# Side-chain choices for a minibinder against HmoB

The site on the heme-degrading monooxygenase HmoB from Oceanobacillus mixes aromatic and aliphatic side chains with glycines, serines and charges of both signs. A binder has to cover the nonpolar parts without leaving polar groups stripped of water and unpaired. All structures and binding outcomes here come from computation, not measurement.

Target sequence: MKAYMTSGTIDYLLKMEEKYKAIDFFFIISSEGAIAFYEGTSEKVFASGREFDVLKSVGNIQEHGYVIMNHIPVSEDSHATFEYRMKHSSSGIETMSGFQAMRLLKQTDSNMFVVFTQWASKDDFNNWTQSDHFKQAHKEQQAKKPGYIMERPFIITGTMYEEDN

Starting binder, 89 residues: MDRERRRELEEELAYLREKIESDDDPFNAYRYMAVARPYFEQFAPGRLDLFREYERRMNRPYDDEEEMVRVVLEVAREFAREVLRIIRE

Predicted starting complex, target first:
Amino acid sequence: MKAYMTSGTIDYLLKMEEKYKAIDFFFIISSEGAIAFYEGTSEKVFASGREFDVLKSVGNIQEHGYVIMNHIPVSEDSHATFEYRMKHSSSGIETMSGFQAMRLLKQTDSNMFVVFTQWASKDDFNNWTQSDHFKQAHKEQQAKKPGYIMERPFIITGTMYEEDN
Amino acid sequence: MDRERRRELEEELAYLREKIESDDDPFNAYRYMAVARPYFEQFAPGRLDLFREYERRMNRPYDDEEEMVRVVLEVAREFAREVLRIIRE
């Protein structure tokens, strides 16, 4: 199963929804611009952007909420171990109040993994970060960085775009 | 603390500058701006108007994807050259 993201201005990205009515797009507003996201077996409709393999899927992505996308570069020799650990996670994130969805994404032709999580509110995410469940998840997300790659882990946060806002 | 933070931001900006030169993904342009914002706010506040001008140029309306991709990357590449000059001051 595939997922796709592209970045742009929200006004432009909303035009994609009109152009591709068969695709369920999600739009995320961040301090770094807007992100359009969709998943499934549809071919890539974005002219640019990122393509991912969906390695784990928990819950249903909602059209509201707070989104965290944790970008974790993992050395090539650790990909299989990292994927296995994340798929068999004992963190219990799905039991946390306000949890809505999680996706483990692997960017194609890249060392980058993205852990996508969606919460009913920013406060729900903050409560998660203070929990023992989070400590276990943080430990599981530790990865051997590629020694020859300068890319650093980073987090993108955002809020789901709601049309009637 | 400030010295280390400044160096970390400058290193990230250098990495992302290479990415936007070699890659046609607007994601890298927006990542560049995201890292540049705290750099300007904390270490070059006298140049914050420059940052906001380039941010405005990127966030204009676009009619099609090819135009958006081209302009966003061109603006980010131009801004990255300006930022490099500021860092070397």

Swaps are always in the binder. Each mutant is built on, and compared with, the baseline, meaning the best design so far.

## 1. Y62V

The predicted effect of Y62V is negative. In a binder loop, Y62 rests against target T9 and makes a backbone hydrogen bond to target K15. Valine keeps neither contact and only grazes target Y12, probably because it lacks the ring's reach. The baseline is unchanged.

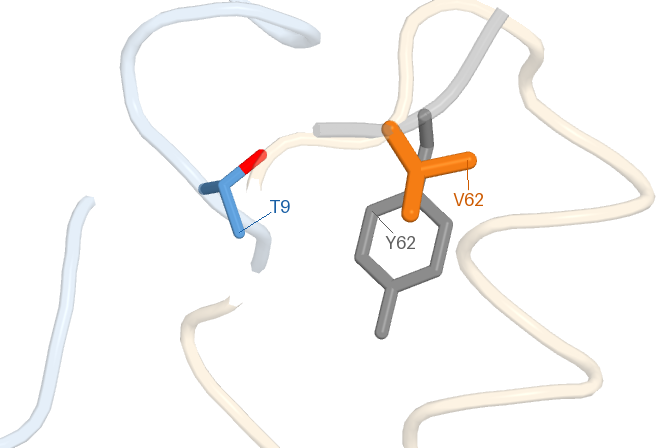
Y62V beside target T9, with the old side chain in gray, the new one in orange and target residues in blue. Here and below, any dashes link polar atoms that lie close in one sampled model; a bond that most other predictions lack is treated as absent in the text.

## 2. E65K

E65K brings a large predicted loss and is dropped. On binder helix 4, E65 lies against target Y12, F46 and A47 and hydrogen-bonds to the A47 backbone. Lysine cannot accept a hydrogen bond as a carboxylate does, which may be the cause, though the mutant has no reliable pose to inspect.

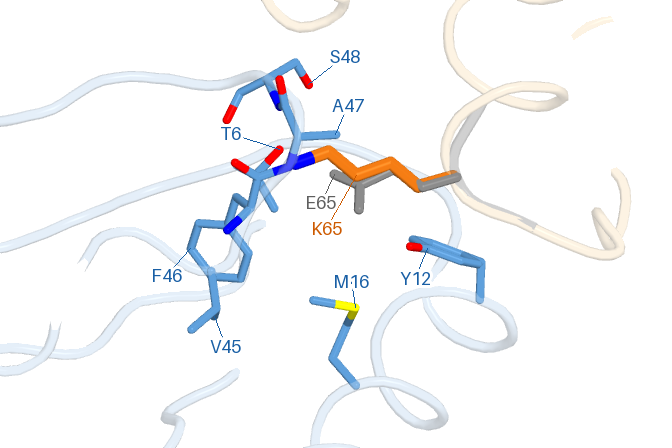
E65K laid onto the earlier design's pose, near target Y12, M16, F46 and A47.

## 3. F27D

F27D is predicted to be severely damaging. F27, on binder helix 2, sits against target R50, F154 and I156, whereas the aspartate mutant cannot be placed with confidence. A small charged group is presumably a poor cover for this largely nonpolar patch, even with an arginine nearby. F27 stays.

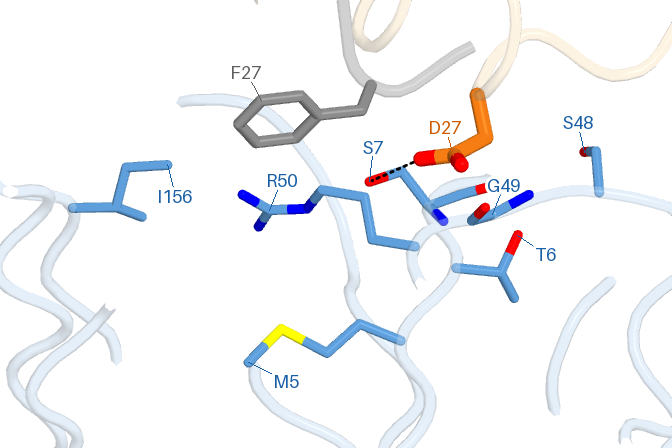
F27D with target R50, I156 and their neighbors.

## 4. E65M

With E65M, predicted affinity decreases sharply. Methionine retains the packing on target Y12, F46 and A47, reaches M16 and makes a backbone hydrogen bond to Y12. However, the bond to the A47 backbone disappears and the binder shifts. Like lysine, methionine is a poor acceptor, so that bond may matter more than extra packing. The baseline keeps E65.

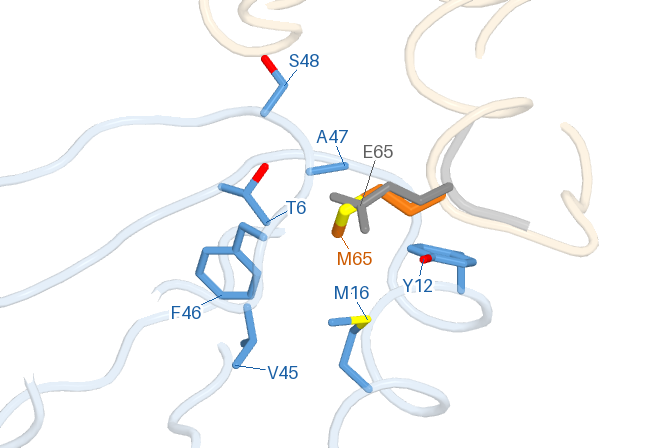
E65M among target Y12, M16, F46 and A47.

## 5. V69I

The modelled interface improves with V69I. Valine on binder helix 4 only brushes target S48, while isoleucine settles against both A47 and S48. One extra carbon seems to close a gap along this target loop. The mutant becomes the baseline.

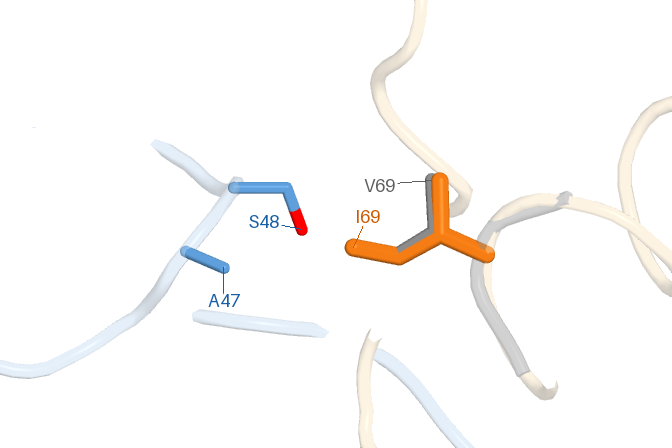
V69I next to target A47 and S48.

## 6. A34P

A34P gives a predicted loss and is not kept. Both alanine and proline contact target E32, and binder Y15 gains a hydrogen bond to target E151, so the contacts do not explain the result. Proline has no backbone NH and may strain binder helix 2.

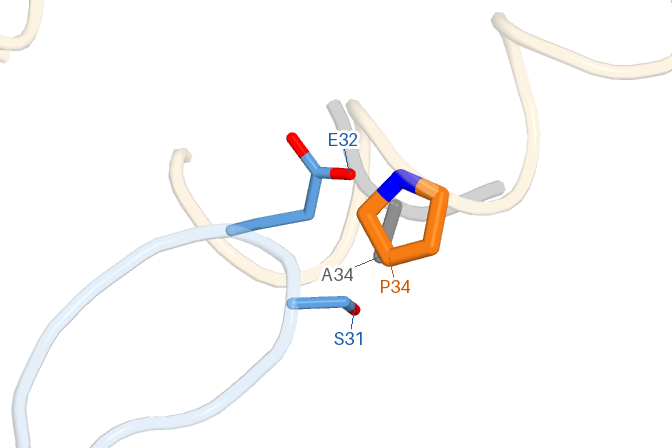
A34P next to target S31 and E32.

## 7. I69M

Predicted affinity decreases with I69M. Methionine meets the same target residues as isoleucine, A47 and S48. Its flexible chain may cost more to hold still, or fit less snugly than a compact, branched one. I69 remains in the baseline.

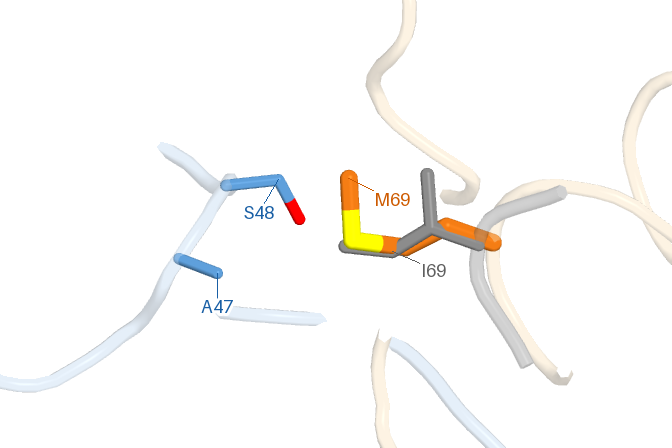
I69M next to target A47 and S48.

## 8. A34Y + D63M

For A34Y + D63M, the modelled interface deteriorates. Tyrosine adds target S31 to the existing E32 contact, but binder Y30 loses touch with target G33. In a binder loop, D63 skims target Y12 and K15, and methionine skims only K15. The ring might crowd Y30, or the lost charge near K15 might matter; the pair cannot separate these. Neither swap is kept.

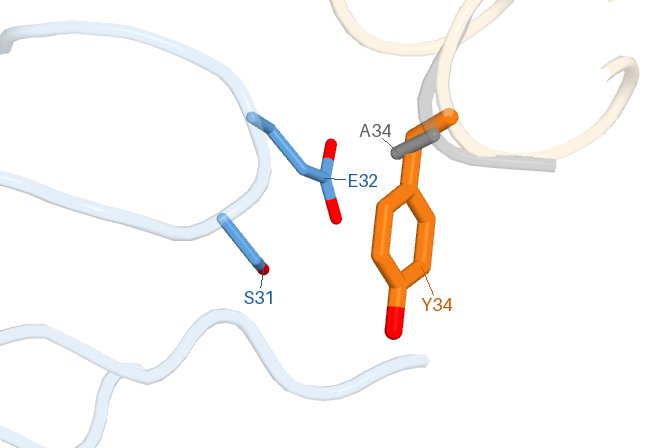
A34Y next to target S31 and E32.

## 9. D25A

D25A has a negative predicted effect. This binder loop position trades its contact with target G49 for one with S48. Binder D24 gains a backbone hydrogen bond to target S48, binder P26 meets target S7, and binder Y15 bonds to target E151, yet these additions do not compensate. Aspartate often stabilizes the start of a helix, and may do so for helix 2. D25 is retained.

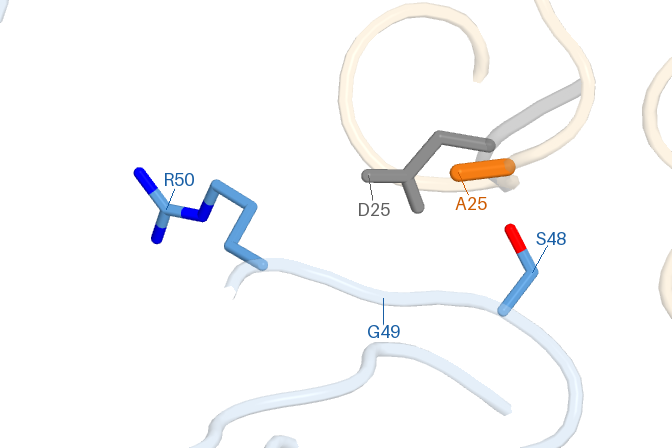
D25A along target S48, G49 and R50.

## 10. Y62M

Y62M is predicted to be damaging. Methionine makes only glancing contact with target T9, Y12 and K15, giving up the firm T9 packing and the backbone bond to K15. A hydrogen bond from binder Y15 to target E151 appears but does not offset this. Together with the valine mutant, this suggests that the ring's shape matters. The baseline stands.

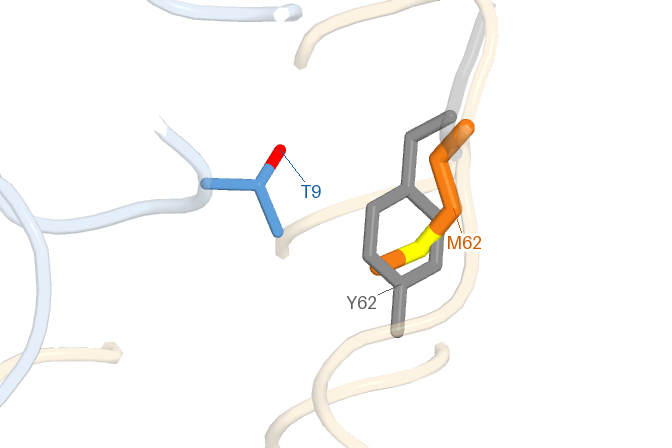
Y62M beside target T9.

## 11. E12D + D24P

E12D + D24P yields a predicted gain. On binder helix 1, E12 has no lasting target contact, but the shorter aspartate forms a salt bridge with target R152. In the loop, proline gives up the faint contact of D24 with target S48; binder P26 now meets target S7, and binder D25 stops packing on target G49. The salt bridge or a stiffer loop could each be responsible. Both swaps enter the baseline.

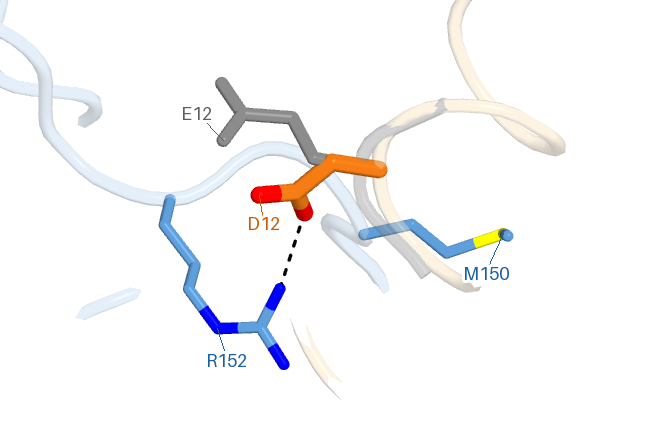
E12D near target M150 and R152.

## 12. Y30H + E65I

The predicted effect of Y30H + E65I is strongly negative, and no dependable pose emerges. Y30 on binder helix 2 normally covers target S7, G8, E32 and G33, and histidine offers a smaller, more polar ring. Isoleucine cannot make the side-chain bond from E65 to the target A47 backbone. Given the other swaps at 65, that alone might suffice, so the effect of histidine is unknown. Both are discarded.

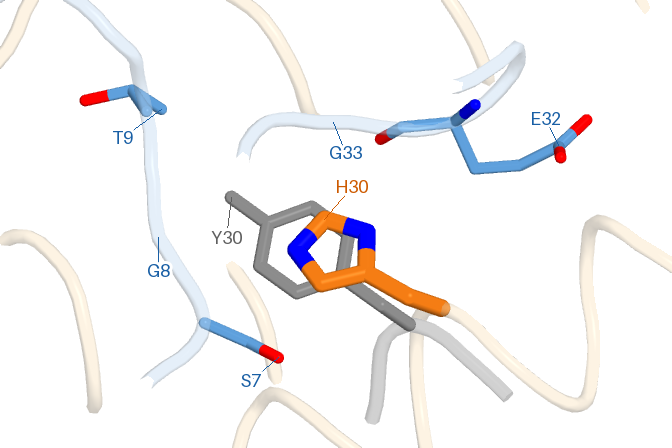
Y30H near target S7, G8, E32 and G33.

## 13. R31E + R60Y

Predicted affinity decreases steeply for R31E + R60Y, leaving the binder's placement uncertain. In the baseline, R31 on helix 2 forms a salt bridge with target E32 and leans on target F154, while loop residue R60 only grazes target T9. An acid facing E32 is the likelier culprit, although neither swap is tested alone. Both arginines stay.

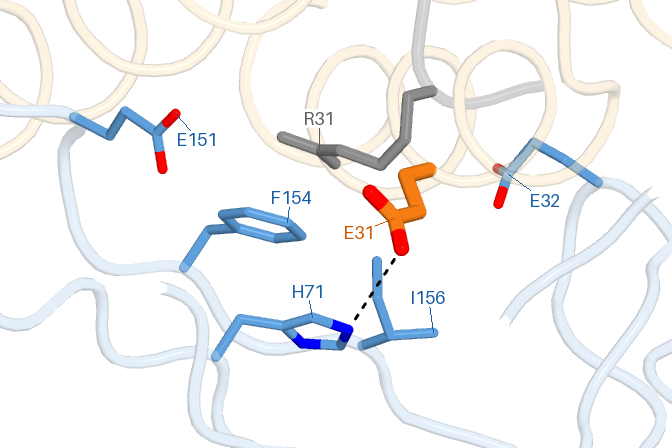
R31E near target E32, E151 and F154.

## 14. A34Q

A34Q is predicted to be advantageous. Glutamine rests on target E32 just as alanine does, so no new partner explains the gain. A flexible, neutral polar chain may cover that acid better while suiting the helix, without proline's backbone constraint or tyrosine's rigid bulk. This mutant is the new baseline.

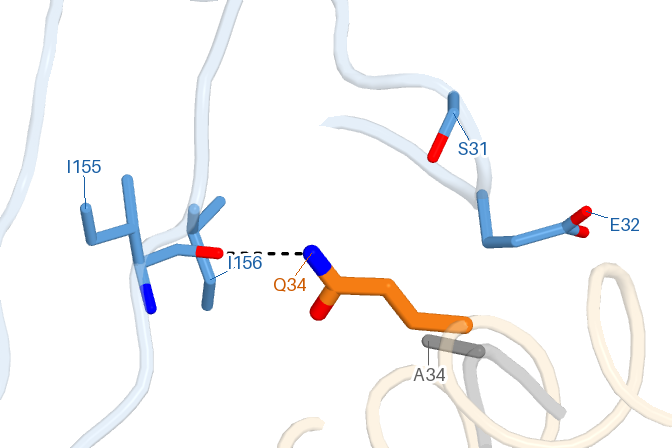
A34Q next to target S31 and E32.

## 15. E11Y + Y30E

The modelled interface deteriorates with E11Y + Y30E. On binder helix 1, tyrosine replaces a salt bridge to target R152 with faint contacts to M150 and R152. Glutamate at 30 hydrogen-bonds to target S7 and S30 and still touches E32, but no longer covers G8 and G33. Binder R31 gains a salt bridge to target E151. The new polar contacts apparently fail to repay the lost ones, and either swap could be at fault. Neither is kept.

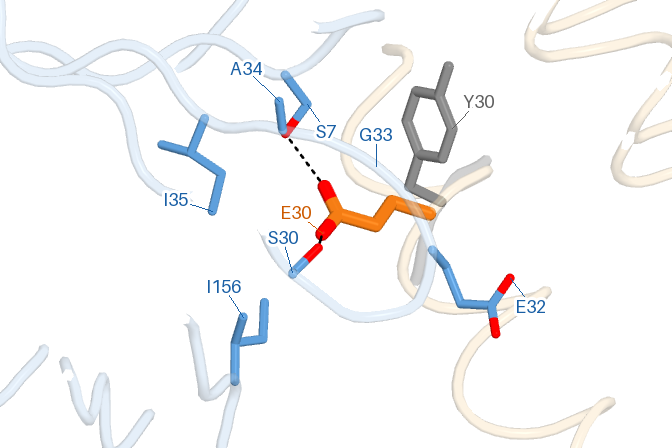
Y30E near target S7, S30, E32 and G33.

## The resulting design

The best design carries E12D + D24P + A34Q + V69I. It shows a large predicted gain over the start, and its interface is modelled with confidence.

Final sequence: MDRERRRELEEDLAYLREKIESDPDPFNAYRYMQVARPYFEQFAPGRLDLFREYERRMNRPYDDEEEMIRVVLEVAREFAREVLRIIRE

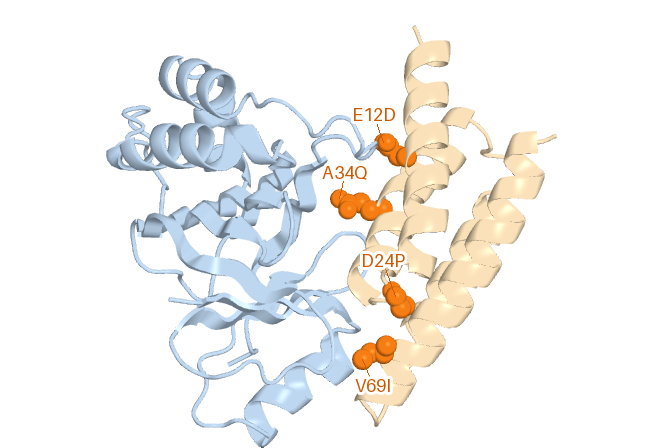
The final complex, with the target in pale blue, the binder in pale orange and side chains that differ from the start as orange spheres.

## What the predictions favor

The predictions favor aromatic rings at binder F27, against target R50, F154 and I156, and at binder Y62, against target T9. Binder Y30 lies over target G8 and G33, though it is never swapped alone. On helix 4, position 65 favors glutamate, which bonds to the target A47 backbone, and position 69 favors isoleucine over valine or methionine.

Around these, the favored design matches the target's charges: binder E11 and D12 pair with target R152, binder R37 with target E32, and binder D63 with target K15. These pairs are not tested individually. Position 34 favors glutamine beside target E32, and position 25 favors aspartate, which finally bonds to the target G49 backbone.

The predictions argue against aspartate at 27, lysine or methionine at 65, valine or methionine at 62, alanine at 25 and proline at 34. An acid at 31 is also suspect, on evidence from a paired swap. Extra contacts elsewhere are not predicted to make up for losing an established one.